# Fitting a nanobody to a sulfur carrier protein

A glutamate juts from a helix of the target, within hydrogen-bonding reach of two nanobody loops. The target is the molybdopterin synthase sulfur carrier subunit from Nitrososphaerota. All structures and binding effects described here are computed, and none has been measured.

Target sequence: MNQIKFFGNICNHNDKNNFSVDLANLSINQMLEILNTEYNVEQSILDKNNILIAINNVEISVLNNHDTIINSGDEISIISISHGG

Starting nanobody: QVQLQESGGGLVQPGGSLRLSCAASGSTSSIYVMGWYRQVPGKERELVATISLGGSTYFADSARGRFTISRGNAKNTVYLQMNNLKPEDTAVYYCWSYRITPRSGNTWGQGTQVTVSS

Here is the predicted structure of the unmutated complex.
């Protein structure tokens, strides 16, 4: 089971800033696809230029970027980078 | 409930090719990701390749450039085309599927042996 936490404008139209889902063995790219298709997070919000992603407080740029594999128990933080804001 | 059946494993010479197939049956409408793991005796299973319903693929470094993955969406079938095979590709290959709805879950196949030997 994984915990996903949203920071910034990502959940402005959603009642939840975090939730639990099992994403073990999926890549970050596949997680973003699921968030868009199954959890109705708009693709523009999830654009790679608009967010930072960390696993257990380690930014994925230090790992394998969007090919990073999620493990069971990982906590995933998705942080909106507001431009001009 | 989902059942996965692999086929296409076998013995092949170095530099050769094999195509693995995996067919899903049962409650297949909720399968989001399908793919392949492999396991060498005495080592942990390692992820080889996956493909999502939306077409997003992942390849391990050991597979990138040599393997391709495709999915017959209407049949809930995944194919792994393995080219330029090497002895280190010898392993049991497991089909794997991931479901997000109605509840998230994983299903594994029984495995198919791939042996690359001169």
């Amino acid at each position: 089971m994984n915990q996903i936490k949203f920071f910034g404008n990502i959940c402005n139209h959603n009642d939840k800033n975090n939730f639990s889902v099992d994403l073990a063995n999926l890549s970050i790219n596949q997680m973003l696809e699921i968030l868009n298709t199954e959890y109705n997070v708009e693709q523009s919000i999830l654009d790679k230029n608009n967010i930072l992603i960390a696993i257990n407080n380690v930014e994925i740029s230090v790992l394998n970027n969007h090919d990073t594999i999620i493990n069971s128990g990982d906590e995933i933080s998705i942080i909106s980078i507001s431009h001009g804001g | 409930q989902v059942q996965l059946q692999e086929s296409g494993g076998g013995l092949v010479q170095p530099g050769g090719s094999l195509r693995l197939s995996c067919a899903a049956s049962g409650s297949t409408s909720s399968i989001y990701v399908m793919g392949w793991y492999r396991q060498v005796p005495g080592k942990e299973r390692e992820l080889v390749a996956t493909i999502s319903l939306g077409g997003s693929t992942y390849f391990a470094d050991s597979a990138r450039g040599r393997f391709t993955i495709s999915r017959g969406n209407a049949k809930n079938t995944v194919y792994l085309q393995m080219n330029n095979l090497k002895p280190e590709d010898t392993a049991v290959y497991y089909c794997w599927s991931y479901r997000i709805t109605p509840r998230s879950g994983n299903t594994w196949g029984q495995g198919t042996q791939v042996t690359v030997s001169s």

Numbering runs sequentially along each chain, without an antibody numbering scheme. Residues belong to the binder unless marked as the target's.

That glutamate is target E33, which shares its helix with target N29, Q30, I34, N36, T37 and E38. The binder's CDR1 and CDR2 loops meet this helix, CDR3 also covers the target loop from D22 to L26, and the framework reaches target N25, D67 and I69. Each mutant is made from the best design so far and compared with it.

## The helix and its flanks

Problem: I51 in CDR2 only grazes target Q30, while Y58 rests on target I69. What do I51Q and Y58L do together?

Solution: The mutant ranks about the same, so the starting design stays. Q51 has no lasting contact, and L58 lies against target D67. Hydrogen bonds rearrange around target N25, and Y32 loses its bond to target T37. Gains and losses may cancel.

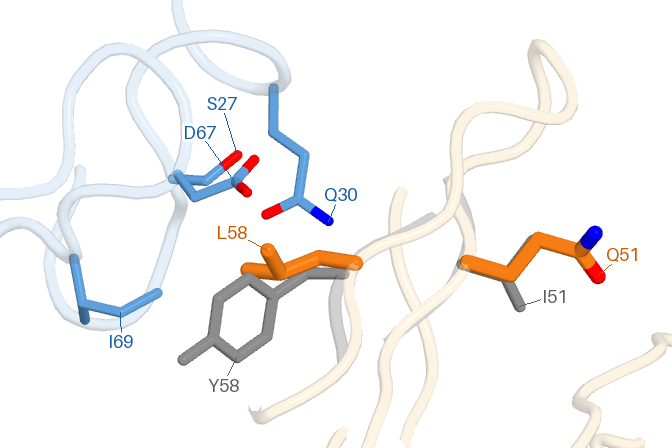
Y58L and I51Q near target Q30, D67 and I69, with old side chains gray, new ones orange and target residues blue. Throughout, dashed lines are the polar contacts of just the one model drawn; some don't hold up in repeat predictions, and the text doesn't count them.

Problem: Y32 in CDR1 hydrogen-bonds to target E33 and T37 and lies against target E33, I34 and E38. How does Y32R fare?

Solution: It is predicted to bind better and is carried forward. R32 gives up the tyrosine's hydrogen bonds but still touches target I34 and forms a salt bridge with target E38. Pairing opposite charges probably outweighs the loss.

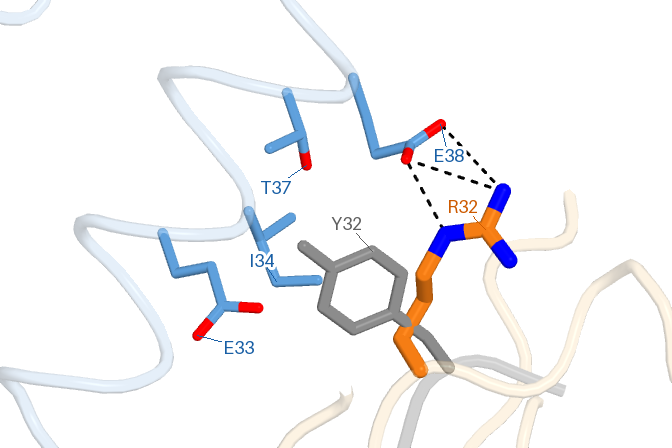
Y32R beside target E33, I34, T37 and E38.

Problem: G55 brushes target E33. In CDR3, I100 leans on target E38 and G105 has no stable partner. What follows from G55K, I100R and G105R?

Solution: The mutant ranks worse and is dropped. K55 finds no partner, R100 touches target E38 and R105 touches target D22. None forms a salt bridge, which suggests that positive charge needs precise placement even on an acidic surface.

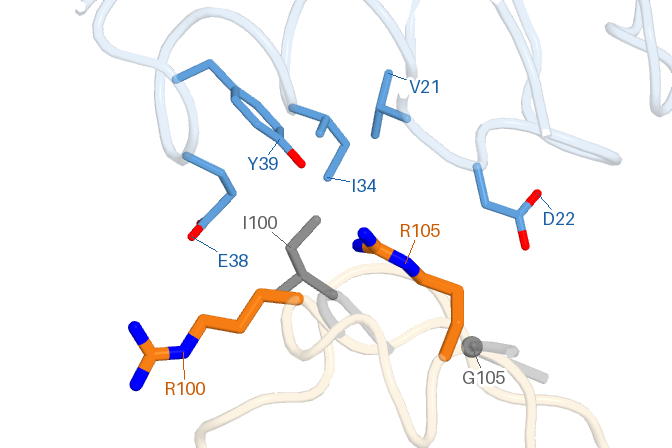
I100R and G105R with target V21, D22, I34, E38 and Y39.

Problem: I51 makes only glancing contact with target Q30. What does I51Y do?

Solution: Predicted binding is far worse, and isoleucine stays. Y51 hardly meets target Q30 either, and the backbone of S56 loses its hydrogen bond to that residue. Since glutamine is tolerated here, the bulky ring may be disturbing the shape of CDR2.

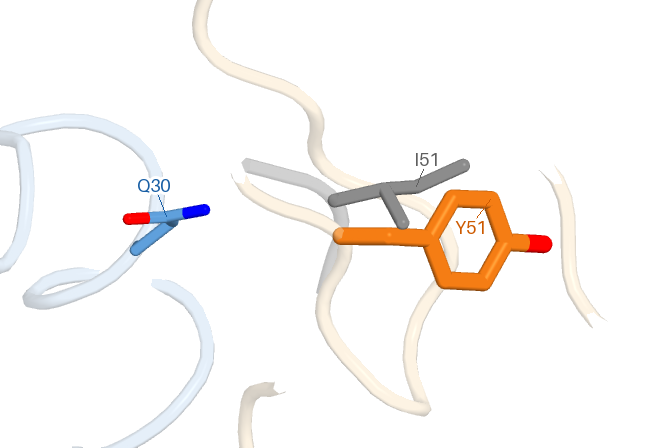
I51Y next to target Q30.

Problem: S56 bonds to target Q30 through its backbone, and I100 touches target E38. How do S56D and I100T compare?

Solution: The pair ranks worse and is set aside. D56 rests on target N29 without the backbone bond, while T100 touches target I34 and hydrogen-bonds to target E38. A carboxylate near target E33 may be repelled, although this mutant cannot separate the two swaps.

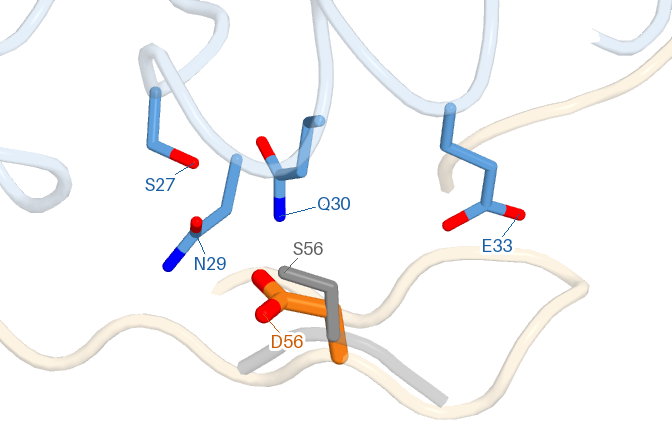
S56D among target S27, N29, Q30 and E33.

Problem: V33 in CDR1 sits on target L26. The backbone of G54 bonds to target E33, which G55 skims. What comes of V33N, G54A and G55P?

Solution: This mutant ranks far worse and is discarded. No reliable complex emerges, so contacts cannot explain the result. A polar group against leucine, or a stiffened glycine turn, could be responsible.

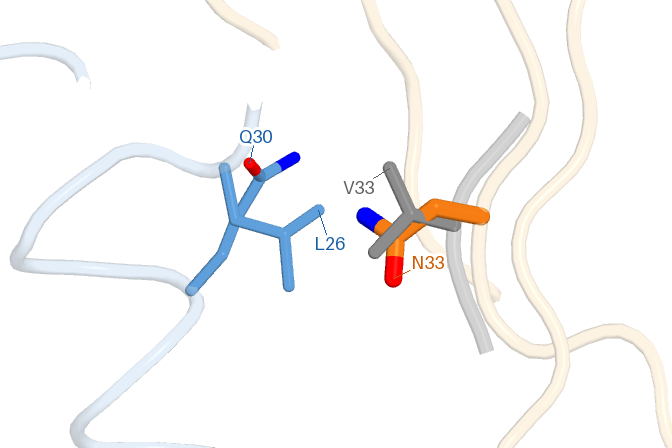
V33N with target L26 and Q30.

Problem: R32 touches target I34 and pairs with target E38, while T57 scarcely reaches target Q30 and D67. What is the effect of R32N with T57H?

Solution: The mutant is predicted to bind worse, and neither swap is kept. N32 offers target E38 a neutral hydrogen bond, and H57 remains peripheral. Losing the salt bridge is the likely cost.

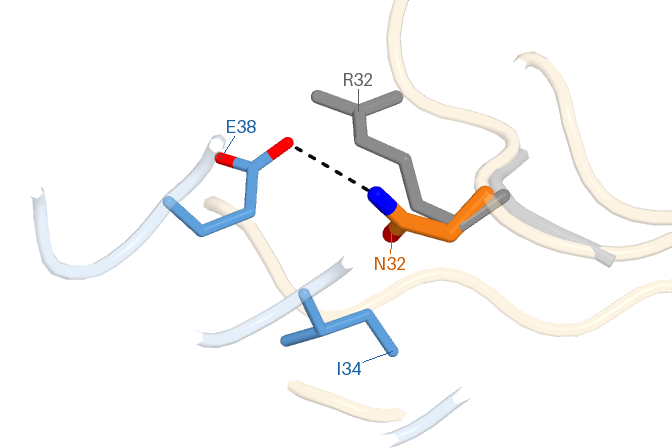
R32N facing target I34 and E38.

Problem: S56 holds target Q30 by a backbone bond, and I100 lies on target E38. Where do S56T and I100L leave the design?

Solution: It ranks better, and both swaps join the best design so far. T56 keeps the backbone bond, nestles against target N29 and Q30, and hydrogen-bonds to target E33. L100 touches target I34 as well as E38, though R32 leaves target I34. Threonine's combination of methyl and hydroxyl seems well suited, but either swap could supply the gain.

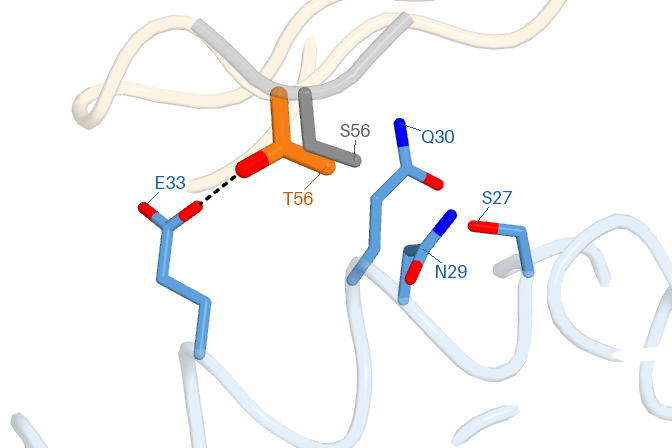
S56T beside target S27, N29, Q30 and E33.

Problem: T56 now engages target N29, Q30 and E33, and G105 grazes target D22. What happens with T56L and G105K?

Solution: The ranking hardly moves, and neither is adopted. L56 keeps the backbone bond and touches all three helix residues, while K105 has no settled contact. R64 loses its salt bridge to target D67. Leucine's packing may offset the missing polar contacts.

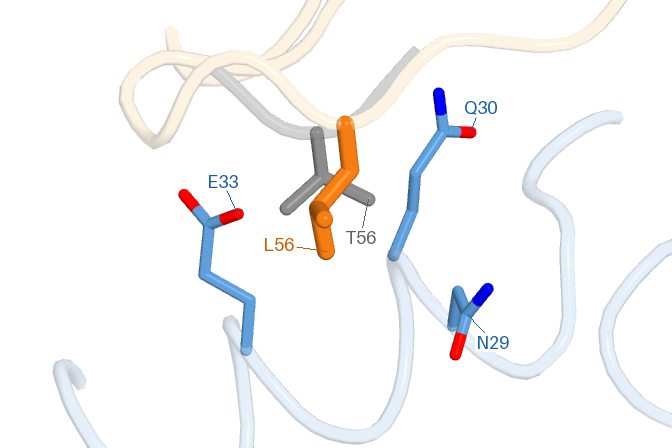
T56L against target N29, Q30 and E33.

## Between the helix and the neighboring loop

Problem: Y98 bonds to the backbone of target D22 and touches target D22, L26 and I34. L100 meets target I34 and E38, and G105 skims target D22. How do Y98G, L100W and G105I fare?

Solution: They rank far worse and are rejected. The binder cannot be placed with confidence. Removing the ring at 98 may leave a hollow, and the two larger side chains may crowd CDR3.

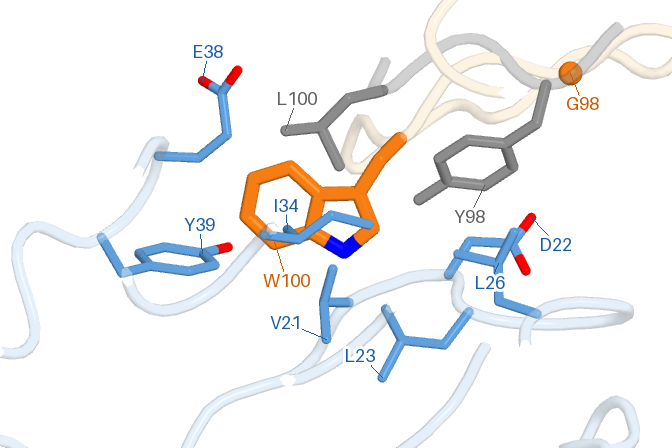
L100W and Y98G near target D22, L26, I34 and E38.

Problem: R32 pairs with target E38, T56 contacts target N29, Q30 and E33, and T101 has no regular partner. What do R32Y, T56D and T101L do?

Solution: The mutant is predicted to bind far worse and is dropped. It yields no dependable structure of the complex. Plausibly, removing a positive charge while adding a negative one suits the acidic helix poorly.

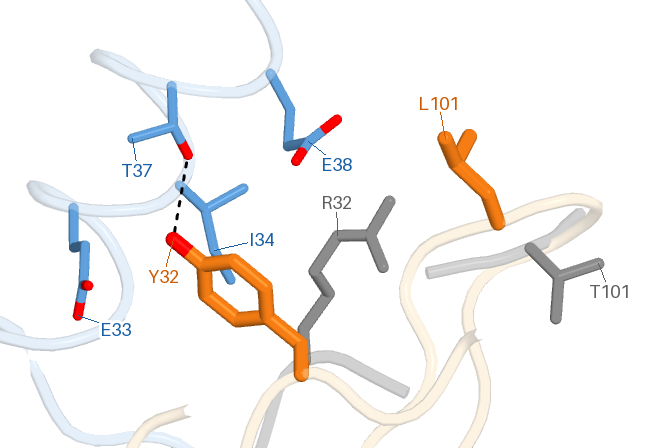
R32Y and T101L with target E33, I34, T37 and E38.

Problem: V33 rests on target L26, and G54 makes a backbone bond to target E33. What about V33P with G54L?

Solution: The ranking is far worse, so both are discarded. The binding geometry is too uncertain to read contacts from. Proline removes a backbone hydrogen-bond donor and may distort CDR1, but the leucine could also contribute.

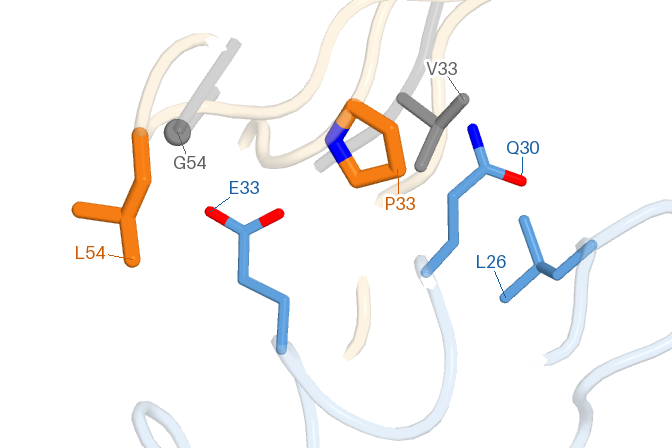
V33P and G54L near target L26, Q30 and E33.

Problem: L53 brushes target E33, G54 bonds to it, and Y98 spans target D22, L26 and I34. How does the design respond to L53F, G54T and Y98F?

Solution: It ranks far worse, and none is retained. F53 reaches target T37, and T54 touches and hydrogen-bonds to target E33. F98 lies on target D22, L23 and L26 but, lacking a hydroxyl, loses the bond to the target backbone. That loss may matter, as may strain in CDR2.

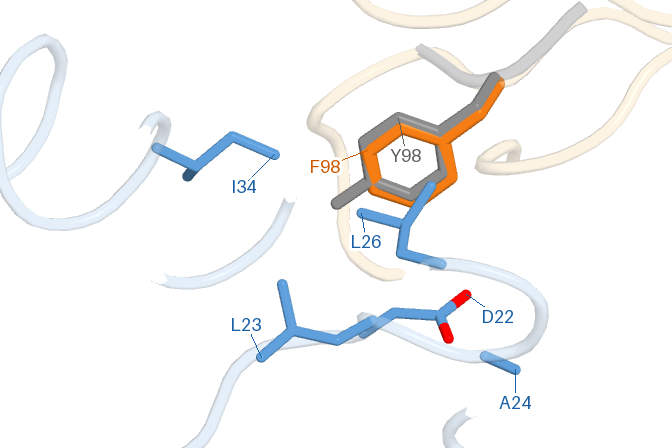
Y98F with target D22, L23, A24, L26 and I34.

Problem: Y98 bonds to the backbone of target D22 while touching target D22, L26 and I34. What does Y98H do alone?

Solution: Predicted binding is essentially unchanged, and tyrosine stays. H98 loses target I34 but preserves the other contacts, including the hydrogen bond. A smaller ring appears sufficient if it can still donate that bond.

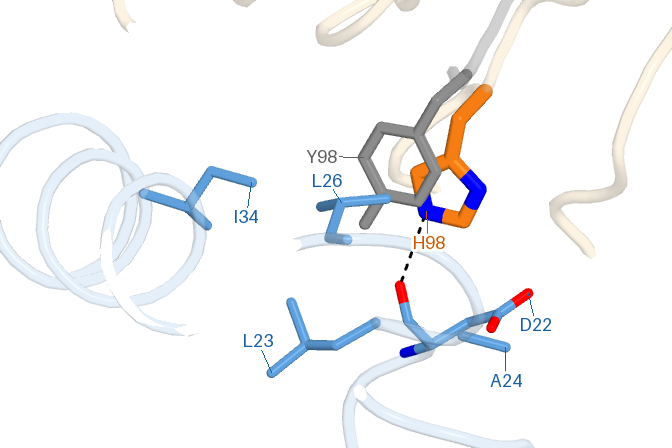
Y98H beside target D22, L26 and I34.

Problem: N106 in CDR3 lightly touches target N25. Does N106E change anything?

Solution: The mutant ranks level with the best design so far and is not adopted. E106 is just as loosely engaged with target N25, so its charge probably lies too far out to matter.

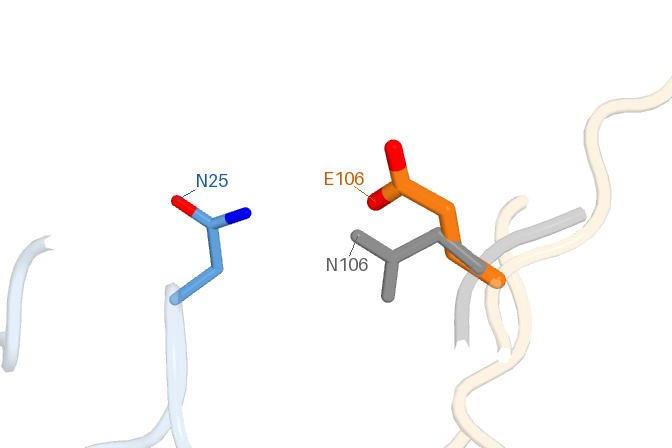
N106E next to target N25.

## CDR2 and the middle of the helix

Problem: G54 bonds to target E33 through its backbone, Y98 contacts target D22, L26 and I34, and R99 has no lasting contact. What results from G54R, Y98H and R99E?

Solution: The mutant is predicted to bind better, and all three are carried forward. R54 keeps the backbone bond, lies along target E33 and T37, and hydrogen-bonds to target N36. H98 still bonds to target D22, and E99 has no steady partner. S104 gains target D22, while L100 leaves target E38. Since Y98H alone is neutral, arginine's reach is a plausible cause, though an indirect effect of R99E remains possible.

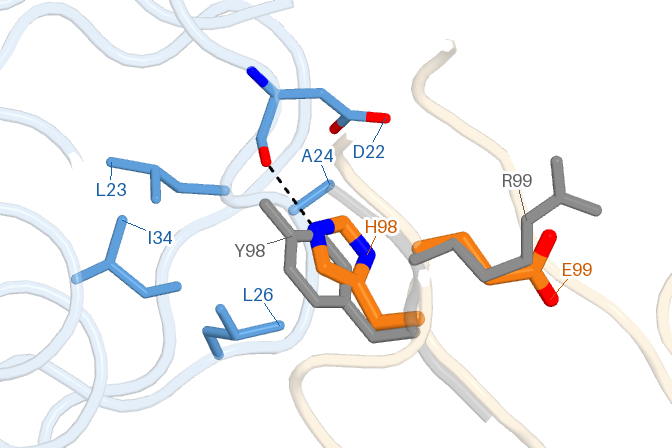
Y98H and R99E with target D22, L23, A24, L26 and I34.

Problem: T56 sits against target N29 and Q30 and hydrogen-bonds to target Q30 and E33. How does T56D fare alone?

Solution: It ranks far worse, so threonine stays. D56 loses both bonds and only skims the surface. Y37 also loses its bond to target N25, and Y58 leaves target S27. Repulsion from target E33 would fit all three mutants carrying aspartate here, along with the tolerance of uncharged serine, threonine and leucine.

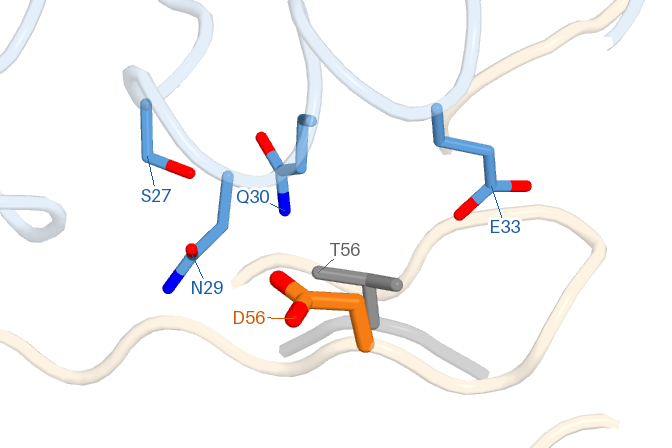
T56D among target S27, N29, Q30 and E33.

Problem: R32 forms a salt bridge with target E38, and S52 hydrogen-bonds to target E33. What do R32N and S52R do together?

Solution: Predicted binding is far worse, and the pair is dropped. There is no trustworthy bound arrangement to inspect. Asparagine cannot make the salt bridge, and arginine may be too large for the serine's space.

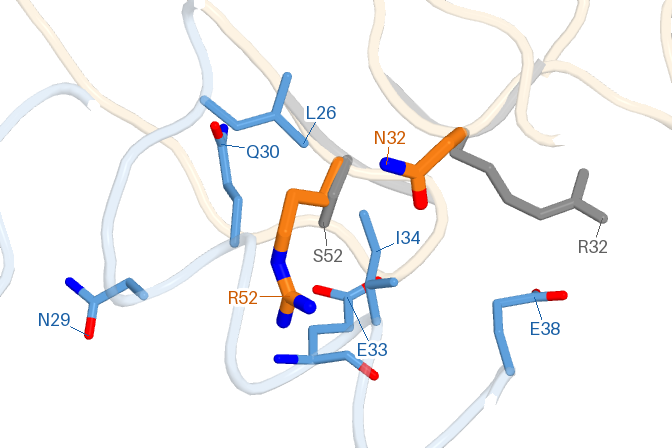
S52R and R32N, laid onto the earlier design's pose, near target L26, Q30, E33 and E38.

## The whole interface

The best design overall carries Y32R, G54R, S56T, Y98H, R99E and I100L. It ranks far better than the start, and its interface is predicted with confidence.

Final nanobody: QVQLQESGGGLVQPGGSLRLSCAASGSTSSIRVMGWYRQVPGKERELVATISLRGTTYFADSARGRFTISRGNAKNTVYLQMNNLKPEDTAVYYCWSHELTPRSGNTWGQGTQVTVSS

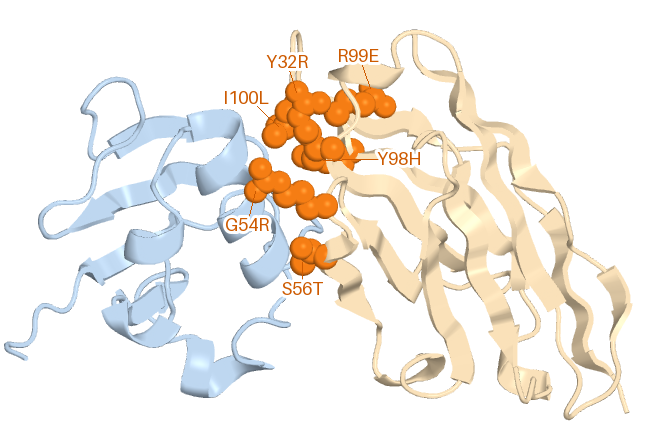
The final complex, with the target pale blue, the binder pale orange and side chains that differ from the start as orange spheres.

Along the helix, the predictions favor arginine at 32 to pair with target E38, and an uncharged residue at 56 that preserves the backbone bond to target Q30. Threonine there also bonds to target E33, as does the small S52. Arginine at 54 extends the interface to target N36 and T37, though its benefit is never isolated.

Beside the helix, they favor a ring at 98 that can donate a hydrogen bond to the backbone of target D22. The best design also has modest hydrophobic side chains at 33, against target L26, and at 100, against target V21 and I34. It retains several untested contacts: Y37 and W96 with target N25, T50 with target Q30, L47 with target I69, and R64 with target D67.

The predictions most clearly disfavor aspartate at 56 and tyrosine at 51. Combined swaps also caution against replacing R32 or V33, enlarging S52, removing the donor at 98, and adding positive charges that find no polar partner.